The binder covers a surface made of a strand near the target's N-terminus, a neighbouring helix lined with hydrophobic side chains, and loops from both ends of the chain. The target is a C-type lectin domain-containing protein from Strongyloidea, possibly just one domain of it.

Target sequence: MLWSVRPTILVDLMIYVISYLDASAQCLNDGGRLASIHNAFTNGLIQDLAEKSGTLIWLGLRCPDADPNNCRWDDGMGAPAPYNAFYPGNPSGIGKCVLMMISGPADGKWITGDCDNMQIGFACQMNAKGQFIAANYLLI

The starting design is an 85-residue minibinder: ERFRYALFDAEPGEIAAAVAYDEDKGTLTVKLAYVLDDGEAVTKEIVFNLPNLGSEEQVIEFTATFKLPDGETVTQDVELRVRLQ

Co-folded model of the target and the binder:
């Protein structure tokens, strides 16, 4: 019998709009960080939250140039590989902070934007402290 | 105002889950995914009626079946233990 207990992560979406740096600082103040996305399931969850909020959102990913292999997740896990959801032409090499689109052909995809001058929503992730939510697996 | 999931993330070849409770409707939404090697996922959603979820733990058991892109099927028995904080 195999089963696992995995840490619970809270993913919170904030609808008030601020710059990337201020959003990152707010997540840190709350005990977390801007959200990281390493698979299509997490991307779909964050997309659902962002669409419900009606705002573009900052993700915890920064790209210094147009090469996606040079992007770095704020959680220290490196480049967005093997999974990324960049809309074609992104990272653009113009904006350096990554956000998720919520409408049109790029809905749920990632583009780069101006870290300082764009003011949009954001998603924080943090470990669920003191919560009792668990999933157990039984292989049959 | 917050929009929230409790996420149980997964490595490739594992099952991820996300749960949210709607106190007004008394419903627990459970999203499940089998994560593939390239980070894509096969997803399912199940909604449970739990009108009295509170501080006492409730246990939900079910079987999830995922049809993979190569035509293979993965079946997993799931036990969720849930309560509100």
């Amino acid at each position: 019998m195999l089963w696992s207990v995995r840490p619970t992560i809270l993913v919170d979406l904030m609808i008030y709009v601020i710059s990337y740096l201020d959003a990152s600082a707010q997540c840190l103040n709350d005990g977390g960080r801007l959200a990281s996305i390493h698979n299509a399931f997490t991307n779909g969850l964050i997309q659902d939250l962002a669409e419900k909020s009606g705002t573009l959102i900052w993700l915890g990913l920064r790209c210094p140039d147009a090469d996606p292999n040079n992007c770095r997740w704020d959680d220290g896990m490196g480049a967005p590989a093997p999974y990324n959801a960049f809309y074609p032409g992104n990272p653009s090499g113009i904006g350096k902070c990554v956000l998720m689109m919520i409408s049109g052909p790029a809905d749920g995809k990632w583009i780069t934007g101006d870290c300082d001058n764009m003011q949009i929503g954001f998603a924080c992730q943090m470990n669920a402290k003191g919560q009792f939510i668990a999933a157990n697996y039984l292989l049959i | 105002e917050r929009f929230r999931y409790a996420l149980f993330d997964a490595e490739p070849g594992e099952i991820a889950a996300a749960v949210a409770y709607d106190e007004d409707k008394g419903t627990l939404t459970v999203k499940l995914a089998y994560v593939l090697d390239d980070g894509e996922a096969v997803t399912k959603e199940i909604v449970f009626n739990l009108p009295n979820l509170g501080s006492e733990e409730q246990v939900i058991e079910f079987t999830a079946t995922f049809k993979l892109p190569d035509g293979e099927t993965v079946t997993q028995d799931v036990e969720l233990r849930v309560r509100l904080q």

All structures and effects on binding described here come from a prediction model, not from laboratory measurement.

At the outset, the binder's first strand pairs with the target's, F3, Y5 and L7 making backbone hydrogen bonds to target L13, V11 and I9. Binder A16, A18, K31 and A33 surround target F41 on the helix, while binder D9 hydrogen-bonds to target N39 and T42. Every mutation is in the binder, and each mutant is compared with the reference, the best design up to that point.

The first mutant combines V19->L and G39->N. V19 grazes target I133, and G39 makes a backbone hydrogen bond to target A40. Once the pair is introduced, the predicted interaction weakens sharply. The binder shifts, L19 brushes target F132, and the bond to target A40 passes to binder D38, while binder D9 loses target T42. A side chain at 39 may crowd the start of the helix, though this mutant cannot separate the two mutations.

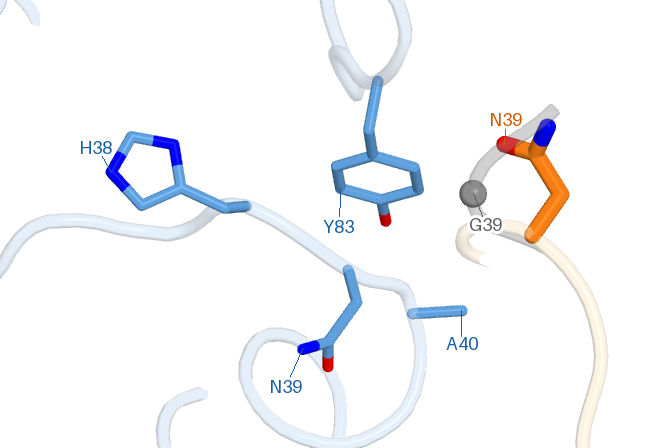
G39->N near target H38, N39, A40 and Y83, with the old side chain gray, the new one orange and target residues blue. Only one of the repeated predictions is pictured each time, with dashes for its possible hydrogen bonds; the discussion ignores those that don't recur across predictions.

V19->L is next paired with A20->R, at an alanine with no stable target contact. The combination is worth a look, because it improves predicted binding, and it becomes the reference. L19 now rests against target I133, plausibly thanks to its longer reach. R20 lies near target K52, a like charge that hardly explains a gain, but neither mutation is tested alone.

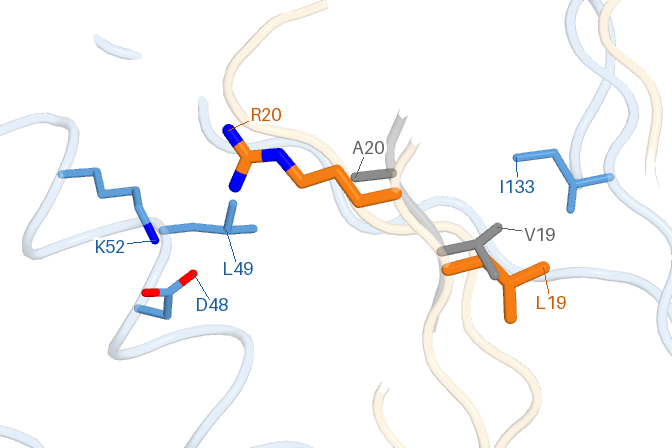
A20->R and V19->L with target D48, L49, K52 and I133.

Y5->M comes with D77->N. Y5 lies against target L45 and L49 and hydrogen-bonds to target D48, while D77 makes a backbone bond to target L138. Modeling suggests that the binder roughly retains its affinity, and the reference stands. M5 keeps the strand pairing and adds contacts with target V11 and I46, and N77 disengages. Extra hydrophobic packing may offset the lost hydrogen bonds.

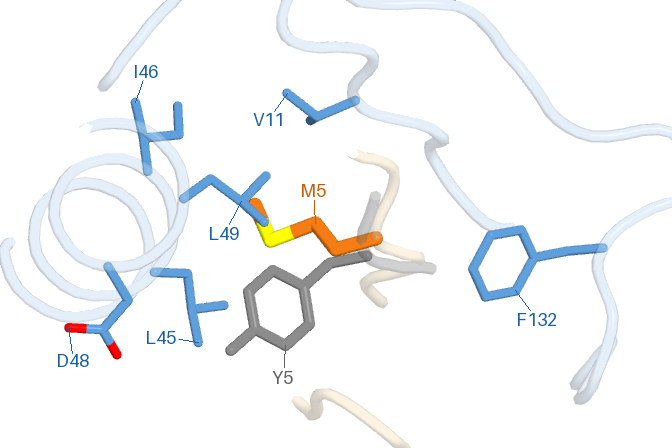
Y5->M with target V11, L45, I46, D48 and L49.

A33->I enlarges a residue that sits against target F41. Swapped into the reference, it severely impairs predicted binding. The binder can no longer be placed reliably, so there are no new contacts to read. Probably a branched side chain takes space that the target's ring needs.

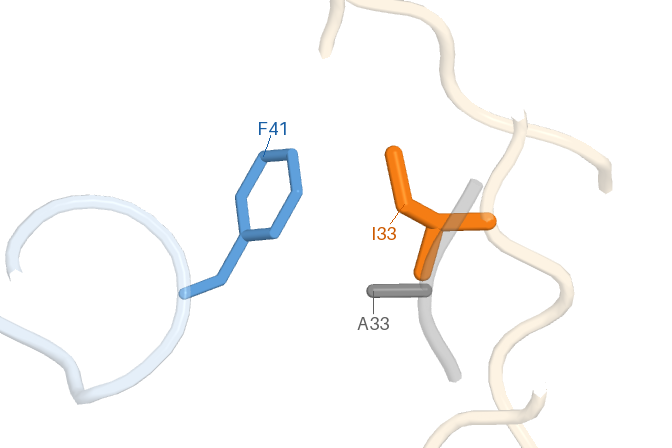
A33->I with target F41.

V82->I extends a valine that only skims target I133 and A134. Predicted binding after this mutation is weaker. I82 retains just a glancing contact with target A134, and binder L19 comes off target I133, so the added bulk may disturb nearby packing.

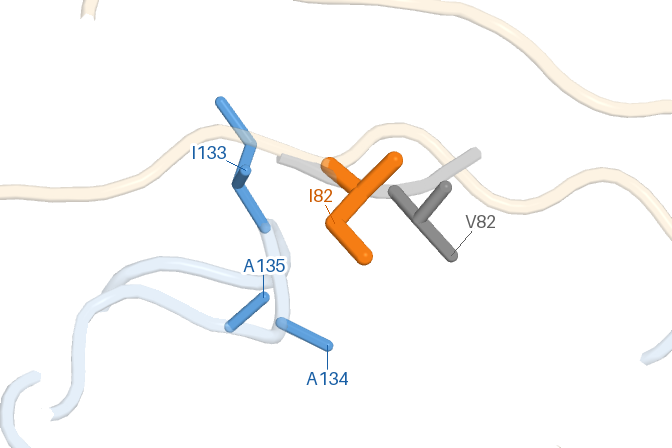
V82->I with target I133, A134 and A135.

G39->N is now made alone, at the glycine bonded to target A40. In its presence, modelled binding appears greatly diminished. N39 merely brushes target A40 and Y83, binder D38 takes over the backbone bond, and binder D9 again loses target T42. This mutation is damaging by itself, probably because glycine allows a close approach to the helix.

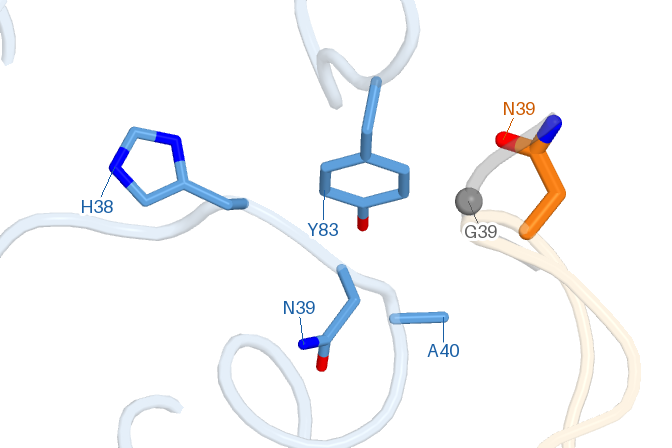
G39->N with target H38, N39, A40 and Y83.

F3->L and A33->G both trim side chains. F3 contacts target L13, I15, K52 and S53, and A33 meets target F41. Once they are introduced, the predicted interaction strengthens, and both are carried forward. L3 keeps the backbone bond and all those neighbours except target I15, G33 hardly reaches target F41, and binder L7 gains target L45. More room for the ring would fit the isoleucine result at 33, but the credit could equally belong to L3.

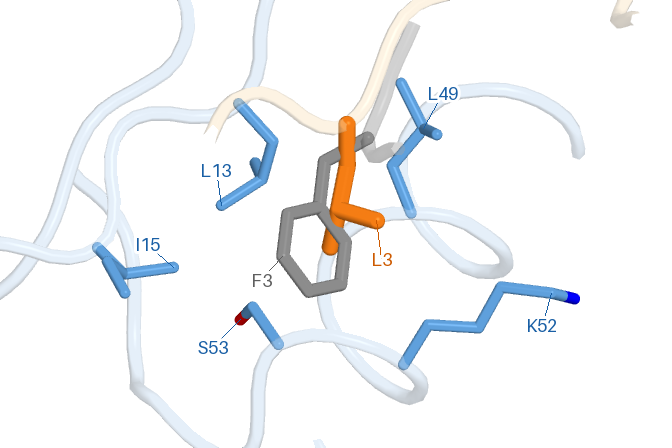
F3->L with target L13, I15, L49, K52 and S53.

A41->I and V78->L enlarge residues touching target F41 and W3, respectively. The pair deserves a look, because it badly impairs predicted binding. I41 adds contact with target N39, but L78 leaves the target and binder D9 loses its bond to target T42. Crowding at the helix, poorer packing around target W3, or both could be responsible.

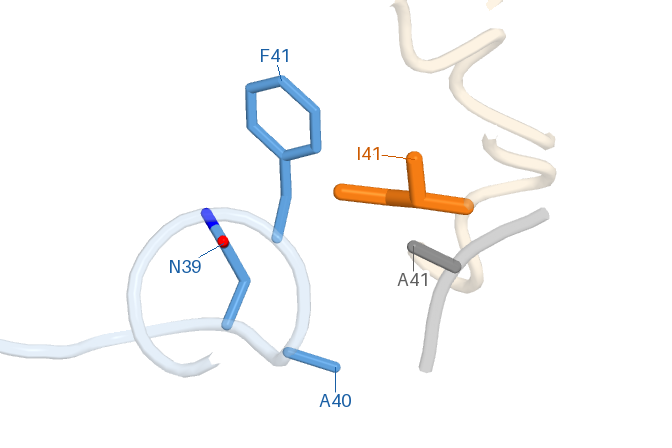
A41->I with target N39, A40 and F41.

G39->N is tried in the reference that now carries L3 and G33, where G39 still bonds to target A40. Modeling suggests that the binder loses much of its affinity. The backbone bond again moves to binder D38, and binder D9 lets go of target T42. Trimming position 33 apparently does nothing to accommodate asparagine here.

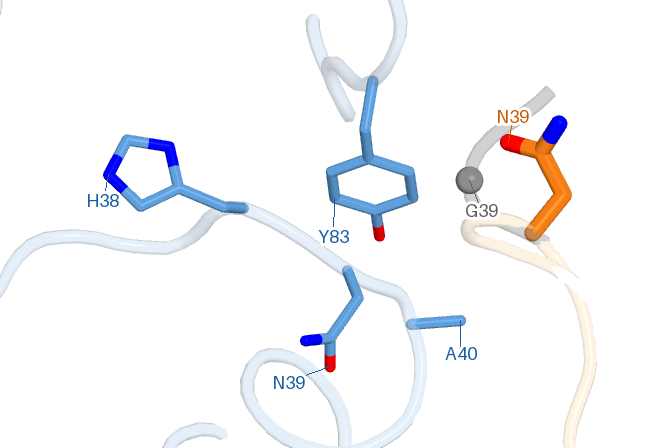
G39->N beside target H38, N39, A40 and Y83.

E1->D shortens the binder's first residue, which has no lasting target contact. Swapped into the reference, it leaves predicted binding essentially unchanged and is not kept. D1 also stays clear of the target, as expected for a conservative change outside the interface.

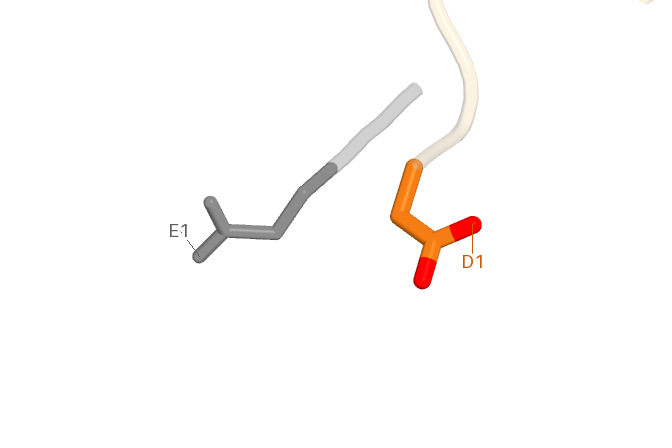
E1->D, with the old binder laid onto the new pose and no target residue close enough to draw.

Y5->D is combined with L84->F. Y5 contacts target L45, D48 and L49, whereas L84 is off the interface. Computed binding after these mutations is weaker. F84 finds no partner, and D5 keeps the backbone pairing but loses the bond to target D48. A carboxylate against two leucines and near an acid probably fits worse than tyrosine or methionine, although F84 may contribute.

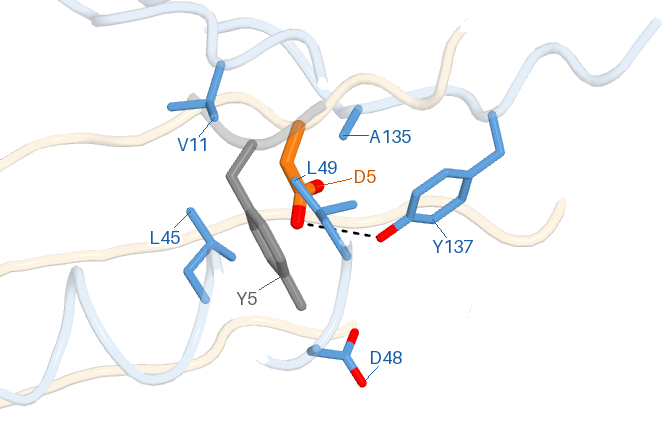
Y5->D with target V11, L45, D48 and L49.

V82->F puts a ring where the current reference makes no stable contact. In its presence, modelled binding appears diminished. F82 reaches target F132, but the binder shifts, and its F8, I15 and A17 all lose target W3. As with isoleucine, extra bulk here seems to cost contacts elsewhere.

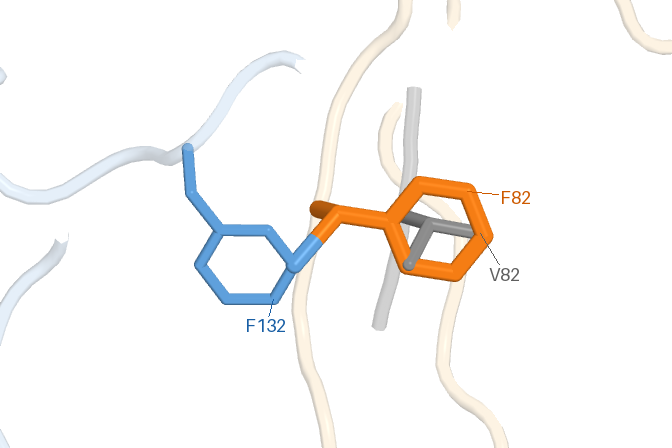
V82->F with target F132, the old binder laid onto the new pose.

A18->D is also paired with L84->F. A18 nestles against target F41 and L45, while L84 has no steady partner. Once both are introduced, the predicted interaction weakens. D18 keeps the same neighbours, F84 grazes target N136, and the pose moves, with binder Y5 losing its bond to target D48. Placing a charge on a hydrophobic patch is a likely cost, though it is not isolated here.

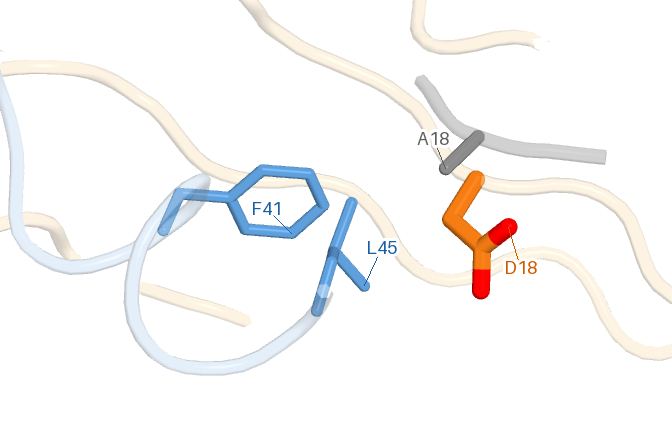
A18->D with target F41 and L45.

E40->V replaces a glutamate that lightly touches target A40 and Y83. It merits a look, because it greatly impairs predicted binding. V40 still brushes target A40 and little else changes, so the contacts do not explain the loss.

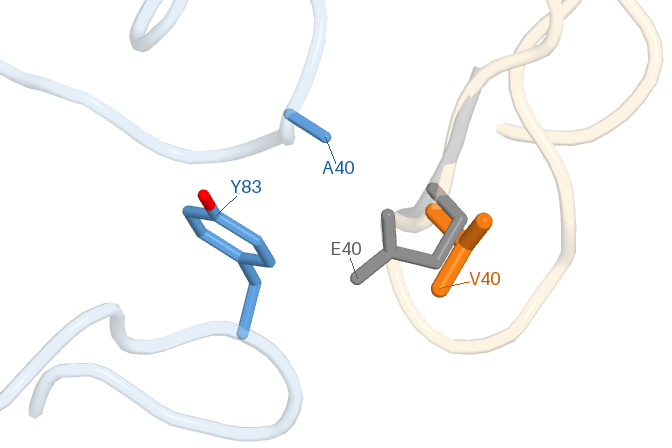
E40->V with target A40 and Y83.

F8->Q puts an amide in place of a ring lying against target W3 and T8. Modeling suggests that the binder gains affinity, and this mutant becomes the reference. Q8 keeps target W3, lies along target R6 and hydrogen-bonds to its backbone. The pose shifts, adding a backbone bond from binder L7 to target T8. Glutamine probably suits this loop because it can satisfy exposed backbone groups, which a phenyl ring cannot.

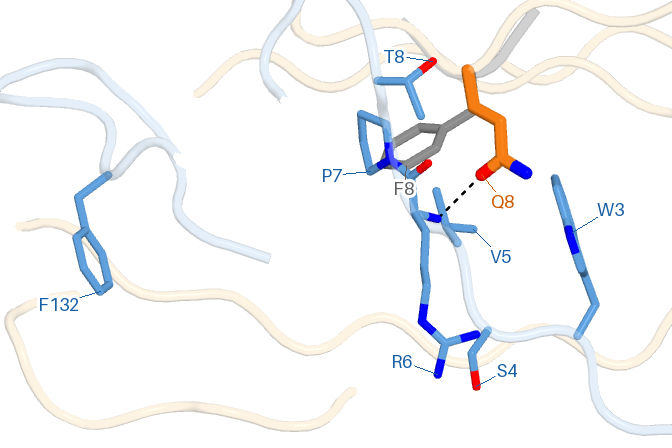
F8->Q with target W3, S4, V5, R6, P7 and T8.

Q8->E and A16->K introduce charges at residues touching target W3 and R6, and target F41, respectively. Swapped into the reference, they strongly impair predicted binding. E8 preserves the glutamine's contacts and K16 still meets target F41, but binder L7 loses that ring and binder D9 loses target N39 and T42. Lysine may crowd the helix, though the glutamate cannot be excluded as a cause.

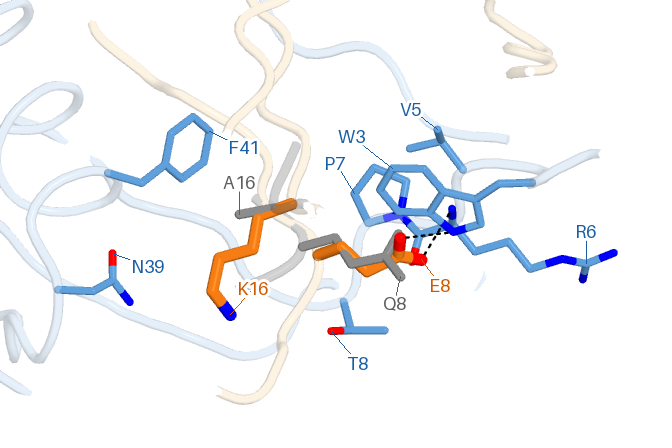
Q8->E and A16->K with target W3, R6, T8, N39 and F41.

Y5->F removes the hydroxyl that bonds to target D48, and D77->W replaces a residue that touches target L2 and pairs with the backbone of target W3. Predicted binding after these mutations is weaker. F5 adds target V11 and I46, much as methionine does, while W77 contacts only target M1 in a shifted pose. Since the methionine mutant tolerates losing the hydroxyl, the lost pairing at 77 is a plausible but unproven cause.

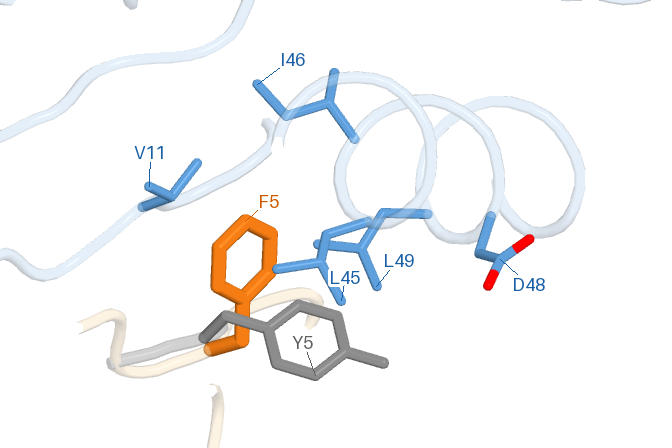
Y5->F with target V11, L45, I46, D48 and L49.

Y21->L changes a tyrosine that just reaches target L138. In its presence, modelled binding appears largely unaffected, and the reference stays. L21 settles against target N136 and Y137, while binder R83 loses its packing with target L139, perhaps an even trade.

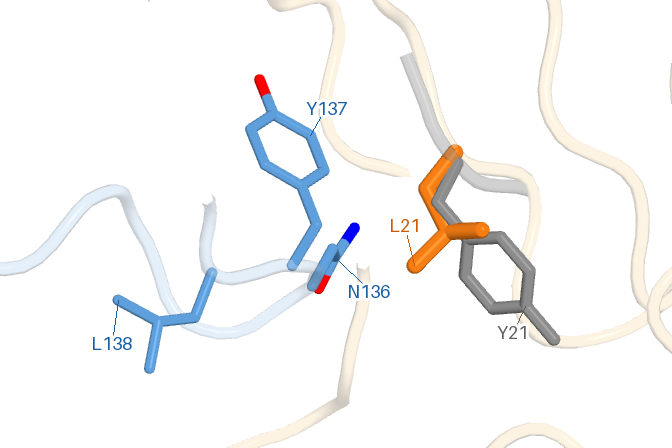
Y21->L with target N136, Y137 and L138.

D9->E lengthens the residue bonded to target N39 and T42, and Q85->N shortens one resting on target I133. Once they are introduced, the predicted interaction weakens. N85 adds a hydrogen bond to the backbone of target I133, but E9 gives up the aspartate's partners for target R6 and I9. Glutamate may be too long for the site at the start of the helix, though the two mutations are not separated.

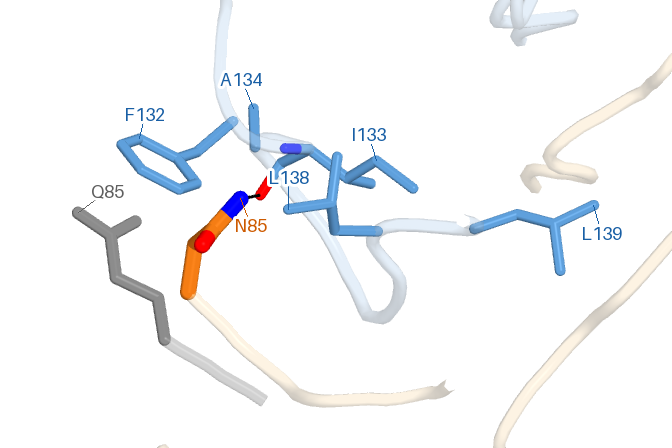
Q85->N with target F132, I133, A134, L138 and L139.

The best design overall carries F3->L, F8->Q, V19->L, A20->R and A33->G. It is predicted to bind far better than the start, with a confidently modelled interface.

Final sequence: ERLRYALQDAEPGEIAAALRYDEDKGTLTVKLGYVLDDGEAVTKEIVFNLPNLGSEEQVIEFTATFKLPDGETVTQDVELRVRLQ

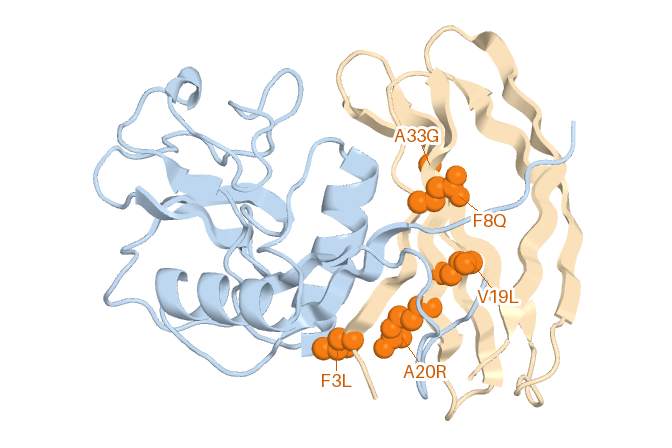
The whole final complex, with the target pale blue, the binder pale orange and side chains that differ from the start as orange spheres.

The predictions favor a binder whose first strand pairs with the target's and presents hydrophobic side chains at 3, 5 and 7, with R4 forming a salt bridge to target D12 and glutamine at 8 bonding to the backbone of target R6. In the best design, binder D77, E79 and R83 add backbone bonds to the target's terminal loops, and binder L19 lies against target L138 and I140.

At the helix, the predictions favor small, uncharged binder residues at 16, 18, 33 and 41 around target F41, glycine at binder 39, and aspartate at binder 9 for target N39 and T42. Of these, only positions 33 and 39 are tested by single mutations. Binder E40 is best retained, although the reason is unclear. The changes to avoid are bulk or new charge around target F41, an acid against target L45 and L49, and larger side chains at binder 82.